The starting design was a nanobody with no reliably predicted position on its target, zebrafish WD repeat domain-containing protein 83 (wdr83). All structures, gains, losses and neutral effects described here were computed, not measured.

Target sequence: MAFPQPRPQAPQLPQHLWRTVDCQQGAVRAVRFNADGNYLLTCGSDKSLKLWSVSRGTLLKTYSGHGYEVLDADGSYDNSQLCSCSSDKTVILWDVASGQVTRKLRGHAGKVNCVQFNEEATVMLSGSIDGTVRCWDTRSRRMEPIQILDESQDGISSLKVSEHELLTGSVDGRVRRYDLRMGQLQVDYIGSPITCVCFSRDGQCTLSSSLDSTVRLLDKSTGEMLGEYSGHVNKGYKLDCCLTDKDTHVLSCSEDGHVYYWDLVEGSLTLKLPVGKAVVQSLSFHPTEPRLLTSMEGRVQVWGAEPEDAAENES

Starting nanobody: QVQLVETGGGLVQPGGSLRLSCTASGFTFSTYWMNWVRQAPGKGLEWLSGISSSGGSTSYADSVKGRFTISRDNAKNTLYLQMNSLQPDDTAVYFCARTEWFGDSYEGYFDYWGQGTQVTVSS

In silico complex, binder last:
Amino acid sequence: MAFPQPRPQAPQLPQHLWRTVDCQQGAVRAVRFNADGNYLLTCGSDKSLKLWSVSRGTLLKTYSGHGYEVLDADGSYDNSQLCSCSSDKTVILWDVASGQVTRKLRGHAGKVNCVQFNEEATVMLSGSIDGTVRCWDTRSRRMEPIQILDESQDGISSLKVSEHELLTGSVDGRVRRYDLRMGQLQVDYIGSPITCVCFSRDGQCTLSSSLDSTVRLLDKSTGEMLGEYSGHVNKGYKLDCCLTDKDTHVLSCSEDGHVYYWDLVEGSLTLKLPVGKAVVQSLSFHPTEPRLLTSMEGRVQVWGAEPEDAAENES
Amino acid sequence: QVQLVETGGGLVQPGGSLRLSCTASGFTFSTYWMNWVRQAPGKGLEWLSGISSSGGSTSYADSVKGRFTISRDNAKNTLYLQMNSLQPDDTAVYFCARTEWFGDSYEGYFDYWGQGTQVTVSS
């Protein structure tokens, strides 16, 4: 048995295919890591939500209850609850272990594009084509939202929660940041329909993707544009973007079947990862490791920074 | 460093009861599914029971259903197995094991194990 050799410090980008999962859910509209990165969620056009083991690629549970396509989902920090949203205009809160619907929340006037727990899982936030963000108390038996945010002039495509801030992206071409404790609102005008928003890992920047096939990095406090990333194709789909686990690179899905990586600071294209020959609709980056999930049609793929054989063989 | 330490094993007569404990450290216990697995002398591993991270869902192998009860106390980072109506073929080393959540149908894959505690049932 040979002892492992020290590895070079690069590469740290997930570009090696570890696993392909055929989800059998029709099109997978969204793929999401859970909070610790050990599980993944798949949102199916067949109306199902599925939970899978990342490391084994095996199905753990199927959640049935939505009346139409599942568009987004999130897991609570303690892995006890899931939330999901759908074209059926509802948000569902699930008990992970039993698979039972805990709450089915109505009120949105159109399909619900995005959903997330806050850090403590005391609130779910949902964004809809109806232009509203709704906040739902996870512990209350009340079926009404505790708050409705209706500043947007067109549909909500994406939202993310970090501490006491809510970041939203709208079809009206604006990224909005709400301070939920102070009730303050900051608006950054992008000018094209927003498809995805997220915070940088250090919390100092916001990232947005839009239908002008451009991803933009803004300074959170000033609104100054720090970076602009293009070359991919995003013209008609709600595609995901993100930052790597160490905030070194910007990623975007693309309609041309690739995931694009740009150096955050220099803005140069680092990698054009071939996923397949169809739209790469969703991606999710591991919270702490260089590991990536992609969805293309009905398949989810798991990507790592080194070939799986080489990494395991040396251990 | 992940550690799982089983206690509560021993010698018991047929029909007797034992309660096993597994104390966890080195990871966030409340975010993982936990399991009990046993290995009888000269036999392979047998999965017995699993419990969700919150404790809201449990599952049992047919061989122990109705006799064994899994539970957890997340505030104490402790997993329990209450074993009733013990019989000689329950004699084994009992392990607690951590896994990625994937239900009751998987054999033999757990990412961390305890050292085990011996349960002996003899007449």
């Amino acid at each position: 048995m040979a002892f492992p050799q020290p590895r070079p410090q690069a590469p740290q980008l997930p570009q090696h295919l570890w696993r392909t999962v055929d989800c059998q859910q029709g099109a997978v509209r969204a793929v999401r890591f859970n909070a610790d990165g050990n599980y993944l969620l798949t949102c199916g056009s067949d109306k199902s939500l599925k939970l899978w083991s990342v490391s084994r690629g095996t199905l753990l549970k199927t959640y049935s209850g939505h009346g139409y396509e599942v568009l987004d989902a999130d897991g609570s920090y303690d892995n006890s609850q899931l939330c999901s949203c759908s074209s059926d205009k509802t948000v569902i809160l699930w008990d992970v272990a039993s698979g039972q619907v805990t709450r089915k929340l109505r009120g949105h006037a159109g399909k619900v594009n995005c959903v997330q727990f806050n850090e403590e899982a005391t609130v779910m936030l949902s964004g809809s084509i109806d232009g509203t963000v709704r906040c739902w108390d996870t512990r209350s038996r009340r079926m009404e939202p505790i708050q409705i945010l209706d500043e947007s002039q067109d549909g909500i495509s994406s939202l993310k929660v970090s501490e006491h801030e809510l970041l939203t992206g709208s079809v009206d071409g604006r990224v909005r940041r709400y301070d939920l404790r102070m009730g303050q609102l900051q608006v950054d005008y992008i000018g094209s329909p927003i498809t995805c928003v997220c915070f940088s890992r250090d919390g100092q920047c916001t990232l947005s993707s839009s239908l002008d096939s451009t991803v933009r990095l803004l300074d959170k406090s000033t609104g100054e544009m720090l970076g602009e990333y293009s070359g991919h194709v995003n013209k008609g789909y709600k595609l995901d973007c993100c930052l790597t686990d160490k905030d070194t690179h910007v990623l975007s899905c693309s309609e041309d079947g690739h995931v694009y990586y740009w150096d955050l600071v220099e803005g140069s294209l680092t990698l054009k990862l071939p996923v397949g020959k169809a739209v790469v609709q969703s991606l999710s980056f591991h919270p702490t490791e260089p590991r990536l999930l992609t969805s293309m049609e009905g398949r989810v793929q798991v990507w790592g920074a080194e070939p799986e054989d080489a990494a395991e063989n040396e251990s | 460093q992940v550690q799982l330490v089983e206690t509560g094993g021993g010698l018991v007569q047929p029909g007797g009861s034992l309660r096993l404990s597994c104390t966890a450290s080195g990871f966030t216990f409340s975010t993982y599914w936990m399991n009990w697995v046993r290995q009888a002398p000269g036999k392979g591993l047998e999965w017995l029971s699993g419990i969700s991270s919150s404790g809201g869902s449990t599952s049992y192998a047919d061989s122990v259903k109705g006799r064994f009860t899994i539970s957890r106390d997340n505030a104490k980072n402790t997993l329990y197995l209450q074993m009733n109506s013990l019989q000689p073929d329950d004699t084994a080393v009992y392990f607690c094991a951590r896994t990625e959540w994937f239900g009751d149908s998987y054999e033999g894959y757990f990412d961390y194990w305890g050292q085990g505690t011996q349960v002996t049932v003899s007449s």

Residues are numbered sequentially along each chain, not by an antibody scheme. Each design was made by mutating the best nanobody so far, called the template, and was compared with it.

## Design 1

S54G+T99L+G103W ranked as poorly as the start. These CDR2 and CDR3 mutations left the binder without a defined placement and were dropped.

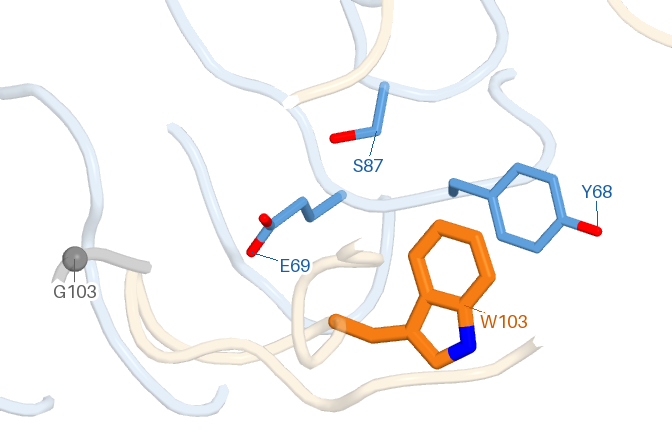
G103W near target Y68, E69 and S87, with the old binder overlaid on the new pose (old side chain gray, new orange, target blue). Here and below, any dashes link polar atoms that lie close in one sampled model; the text goes by what most predictions agree on, which may be fewer bonds.

## Design 2

S53Y+F102Y+Y106H ranked equally poorly and still gave no dependable pose. It nevertheless became the template.

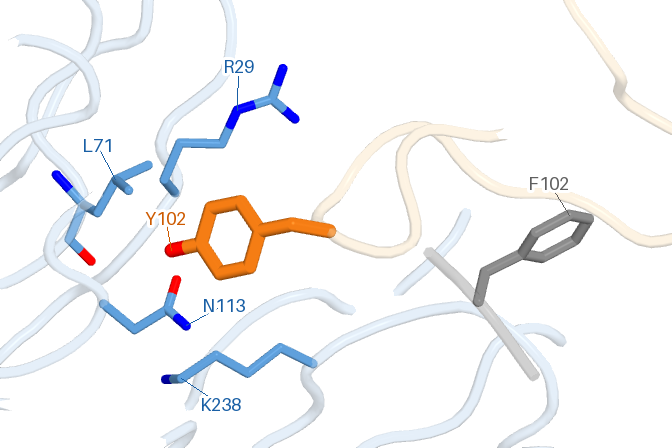
Overlay of F102Y near target R29, L71, N113 and K238.

## Design 3

S52W+D104Y+S105E left the poor ranking unchanged. Adding aromatics and moving a CDR3 negative charge produced no settled interface, and the template stayed.

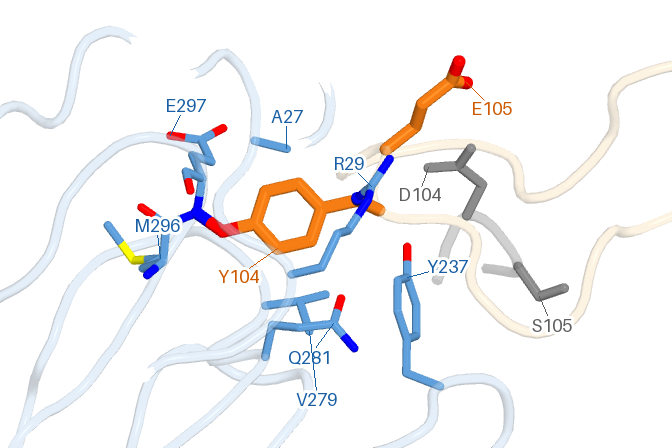
D104Y+S105E near target R29, Y237, Q281 and E297.

## Design 4

S57Y+Y102D+G103Q was neither favored nor disfavored. Its placement remained too uncertain to interpret, and it was set aside.

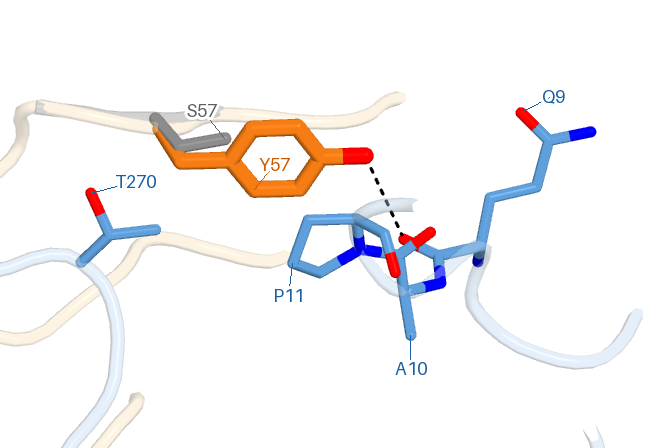
Overlay of S57Y near target Q9, A10, P11 and T270.

## Design 5

T99S+E100D+E107L was predicted to strengthen binding and became the template. A defined pose emerged, with D100 in CDR3 forming a salt bridge to target K111. Binder S99 and L107 made no persistent contact, though they may have influenced the loop's shape. The gain could not be assigned to one mutation.

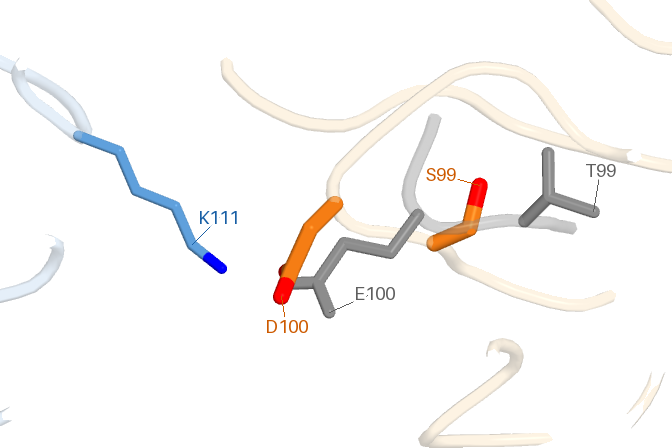
T99S+E100D with target K111.

## Design 6

S99D+D100E+W101I ranked far lower and was discarded. In the template, D100 paired with target K111 and W101 lay against target S157, Y237 and K238. The mutant could no longer be placed reliably, perhaps because the extra charge and altered side chains together unsettled CDR3.

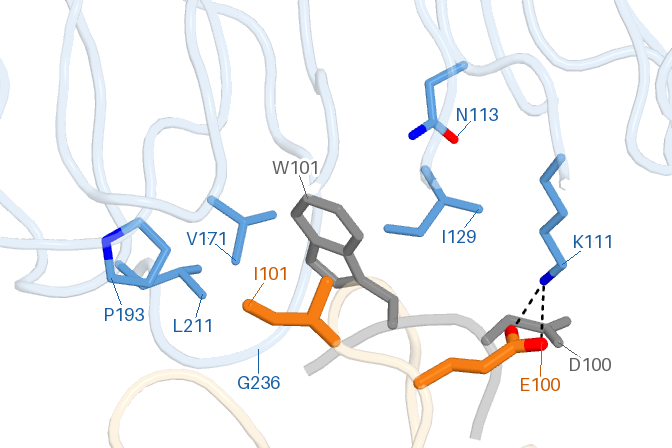
D100E+W101I near target K111, I129, V171 and L211.

## Design 7

D100E+W101I+H106Y ranked about level with the template, which was retained. E100 preserved the salt bridge to target K111, while the smaller I101 touched target G236. Y106 reached target K235, whereas histidine had lacked a steady partner, and binder Y102 gained a backbone-to-backbone hydrogen bond with G236. D100E+W101I was thus tolerated here, suggesting either that S99D had harmed design 6 or that H106Y compensated.

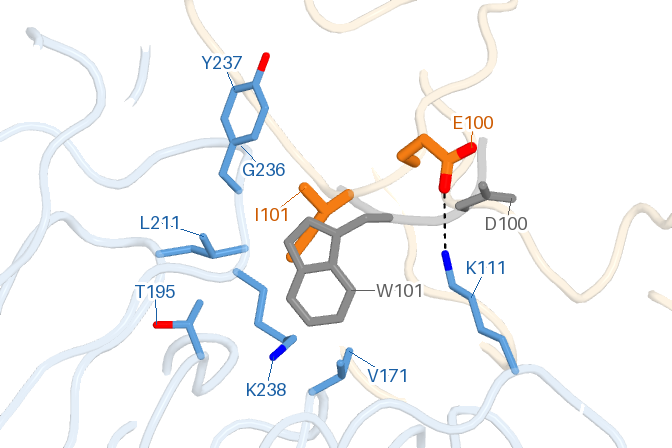
D100E+W101I near target K111, G236, Y237 and K238.

## Design 8

H106W was predicted to weaken binding and was not kept. Although H106 had no lasting target contact, replacing it made the pose uncertain. The contacts did not explain this; the bulky indole may have disturbed CDR3.

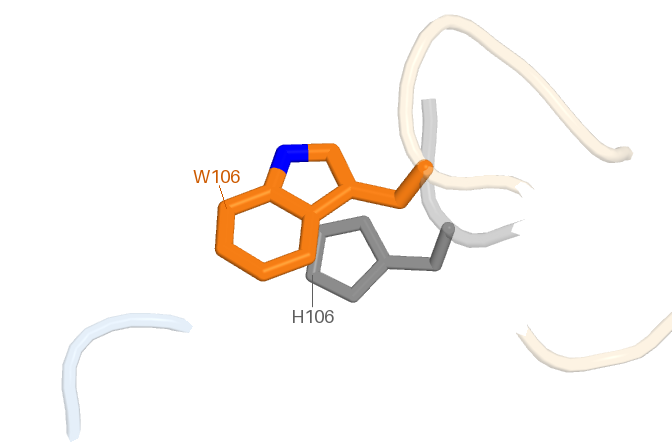
Overlay of H106W, with no target residue close enough to draw.

## Design 9

T31E+D100E+W101F was favored by the calculation and carried forward. In CDR1, E31 kept threonine's contact with target I129 and added a salt bridge to target K89, while E100 lost the pairing with target K111. F101 rested on target G236 and Y237, and binder S57 gained contact with target V171. The new charge pair may have offset the lost one, but it was not tested separately.

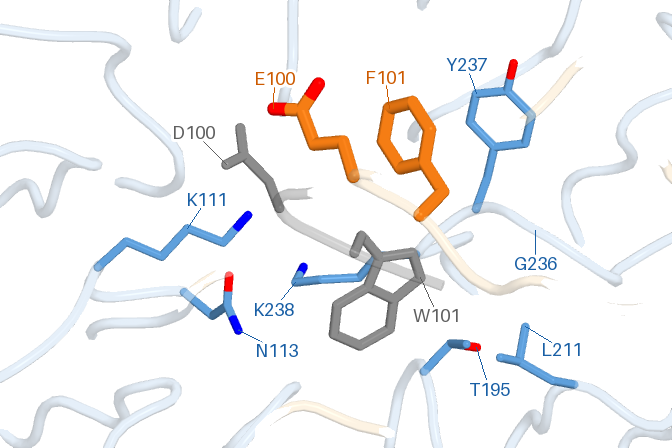
D100E+W101F near target K111, G236 and Y237.

## Design 10

F101Y ranked slightly higher and became the template. The ring stayed against target Y237 but no longer touched G236. A hydroxyl may suit this partly polar surface, although no new contact accounted for the small gain.

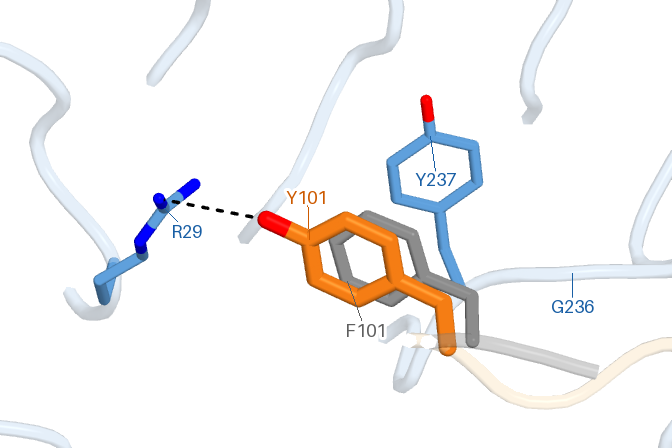
F101Y near target R29, G236 and Y237.

## Design 11

Y101W was slightly disfavored, so tyrosine stayed. Where tyrosine had touched target Y237, tryptophan also reached S157, V171, L211, G236 and K238, and binder D104 met target K235. Broader contact did not bring a better prediction, for reasons the contacts left unclear.

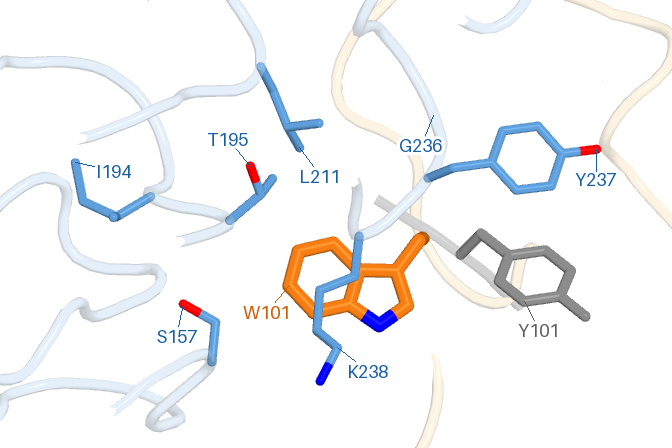
Y101W near target S157, L211, G236, Y237 and K238.

## Design 12

E31T+Y53T+Y101I was predicted to weaken binding greatly and was dropped. In the template, E31 paired with target K89, Y53 covered target I129, D154 and V171, and Y101 leaned on target Y237. The mutant had no dependable pose, possibly because all three CDRs lost support together.

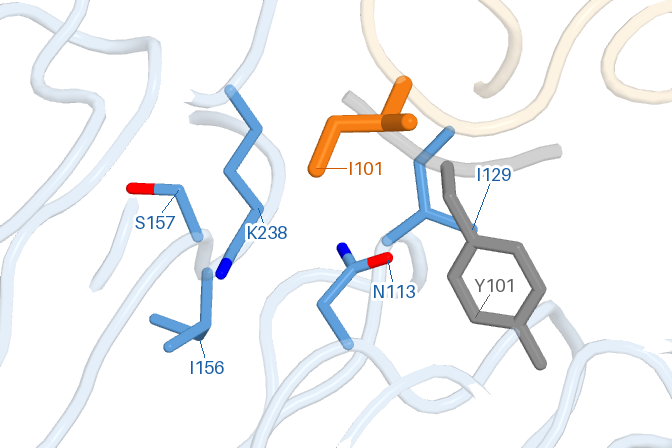
Overlay of Y101I near target N113, I129, S157 and K238.

## Design 13

G56S+Y102E ranked lower and was not adopted. In CDR2, S56 kept glycine's backbone hydrogen bond to target D154, added a side-chain bond to it and touched Q153 and D172, while binder G55 lost its bond to D154. Y102 had nestled against target V171, L211, G236 and K238, but E102 only grazed L211, K235 and G236. A carboxylate probably suited this partly hydrophobic patch less than a ring did.

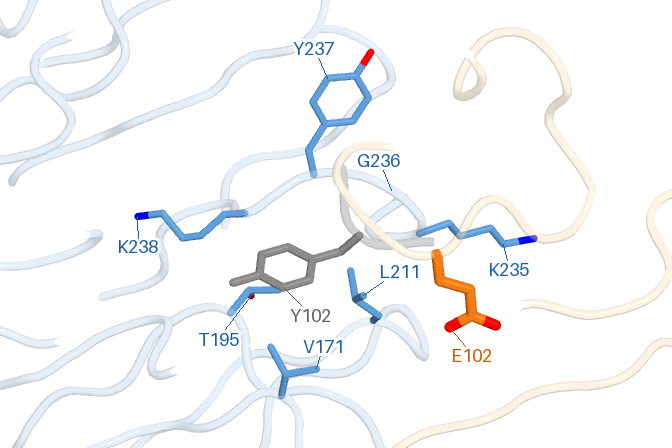
Y102E near target V171, L211, K235, G236 and K238.

## Design 14

G56T+G103W+H106W was disfavored, leaving the template unchanged. T56 hydrogen-bonded to target D154, but the backbone bonds from binder positions 55 and 56 disappeared, as did the bonds from binder S54 to target Q153 and D154. W103 merely brushed target K235, and W106 exchanged the hydrogen bond that histidine now made to K235 for contact with Y237. New contacts at binder Y53 and S57 apparently did not make up for these losses.

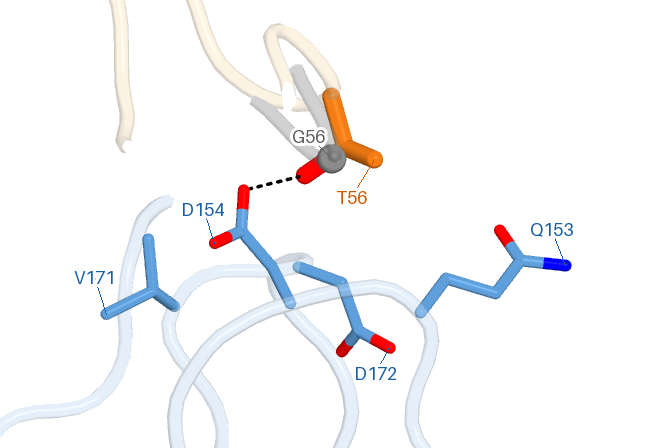
G56T near target Q153, D154, V171 and D172.

## Design 15

G56S alone was predicted to strengthen binding slightly and was carried forward. A serine side-chain hydrogen bond to target D154 replaced glycine's backbone bond, with added contact to D172. Binder S57 bonded to the backbone of target V171 and touched P193, while binder G55 and Y109 lost contact with target D154 and K235, respectively. This result pointed to Y102E as the liability in design 13.

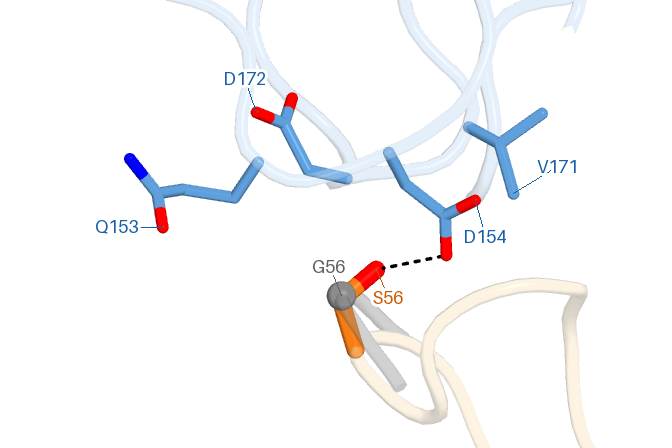
G56S near target Q153, D154, V171 and D172.

## Design 16

E31V+S56E+S57Y+Y102H+Y109V ranked far lower and was discarded. The pose shifted, and V31 lay against target A109, I129 and D130 without the K89 salt bridge. E56 touched target Q153 and lost the bond to D154, plausibly through repulsion between acids. Y57 kept contact with target P193 but not the bond to V171.

In CDR3, H102 retained target L211 and bonded to the K235 backbone, but gave up G236 and K238. V109 only skimmed target G236 and Y237, and binder Y101 left Y237. No single cause could be isolated.

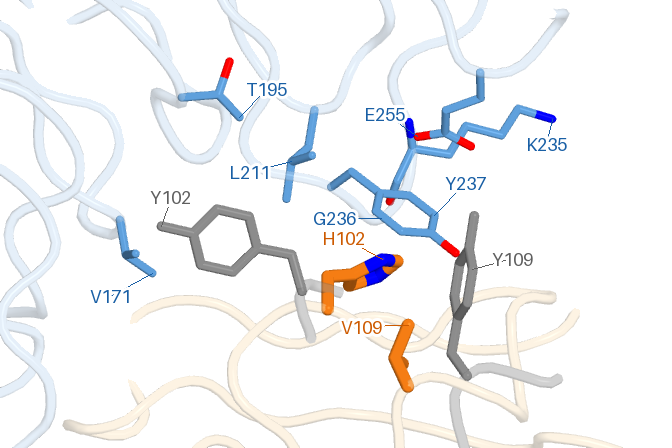
Y102H+Y109V near target L211, K235, G236 and Y237.

## Design 17

S56G+Y101I+Y102W left predicted binding about the same, and the template stayed. W102 kept tyrosine's contacts and extended to target S157, V171 and T195. I101 lacked the hydrogen bond that Y101 made in this template to the backbone of target K238. Binder G55 and G56 regained backbone bonds to target D154, while the side-chain bonds of binder S54 and S56 were lost. Gains and losses appeared to cancel.

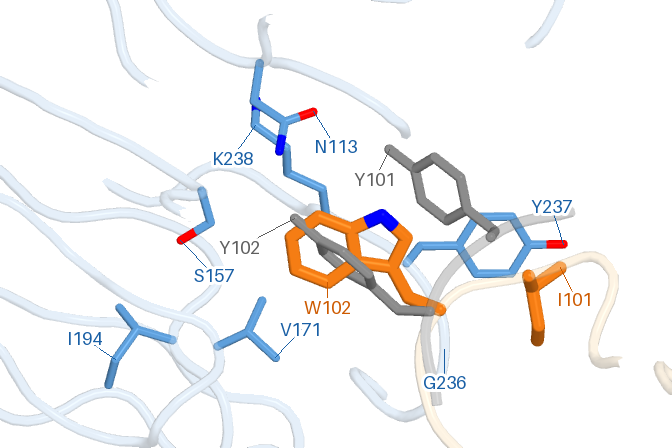
Y101I+Y102W near target S157, V171, G236, Y237 and K238.

## Design 18

E31T+Y53S+S54G+S57Y+Y101W was slightly favored and was kept. T31 exchanged the salt bridge to target K89 for contact with A109, G110 and D130. S53 still touched target I129 and now hydrogen-bonded to D154, as did the backbones of binder G54, G55 and S56. Y57 rested on target P193 without serine's bond to V171, and W101 contacted V171 instead of G236, Y237 and K238. Binder W33, Y102 and Y109 lost contact with target P193, L211 and Y237, respectively. Smaller residues may have let CDR2 close around D154, though the mutations were assessed together.

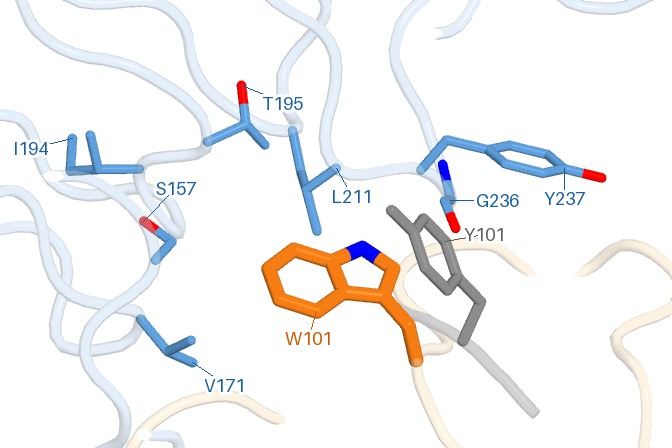
Y101W near target S157, V171, L211 and Y237.

## The resulting nanobody

Design 18 was the best overall and ranked far higher than the start, with moderate confidence in its predicted interface. Its net mutations were S54G+G56S+S57Y+T99S+F102Y+Y106H+E107L.

Final sequence: QVQLVETGGGLVQPGGSLRLSCTASGFTFSTYWMNWVRQAPGKGLEWLSGISSGGSYTSYADSVKGRFTISRDNAKNTLYLQMNSLQPDDTAVYFCARSEWYGDSHLGYFDYWGQGTQVTVSS

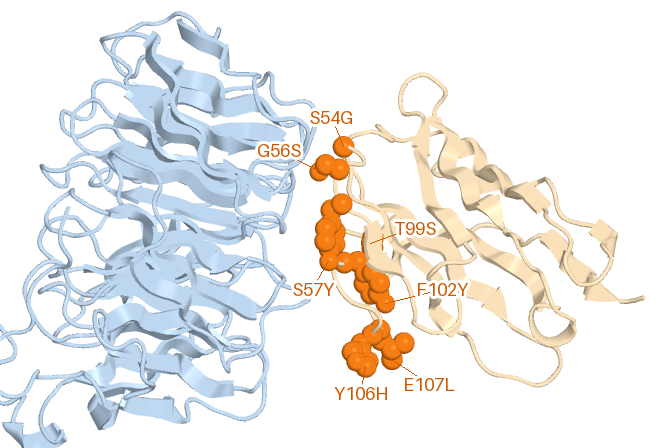
The final complex, with the target pale blue, the binder pale orange and side chains that differ from the start as orange spheres.

The predictions favored an interface centered on target D154, held by serine hydroxyls and backbone groups from small residues at binder positions 52 to 56. Around it, binder T31 met target A109, G110 and D130, Y57 covered target P193, and W33 and W101 lay against target V171. Glutamate at position 31 offered an alternative pairing with target K89. Every template had an aromatic residue at position 101, although isoleucine was tolerated in some combinations. A large aromatic also suited position 102, despite making no steady contact in the final pose.

The calculations disfavored glutamate at binder position 102 and tryptophan at 106. Less certainly, because they came with other mutations, acids at 56 or 99 and threonine at 53 or 56 also appeared worth avoiding. Overall, the predictions favored a compact, hydrogen-bonding CDR2 flanked by aromatic packing, and did not reward added bulk alone.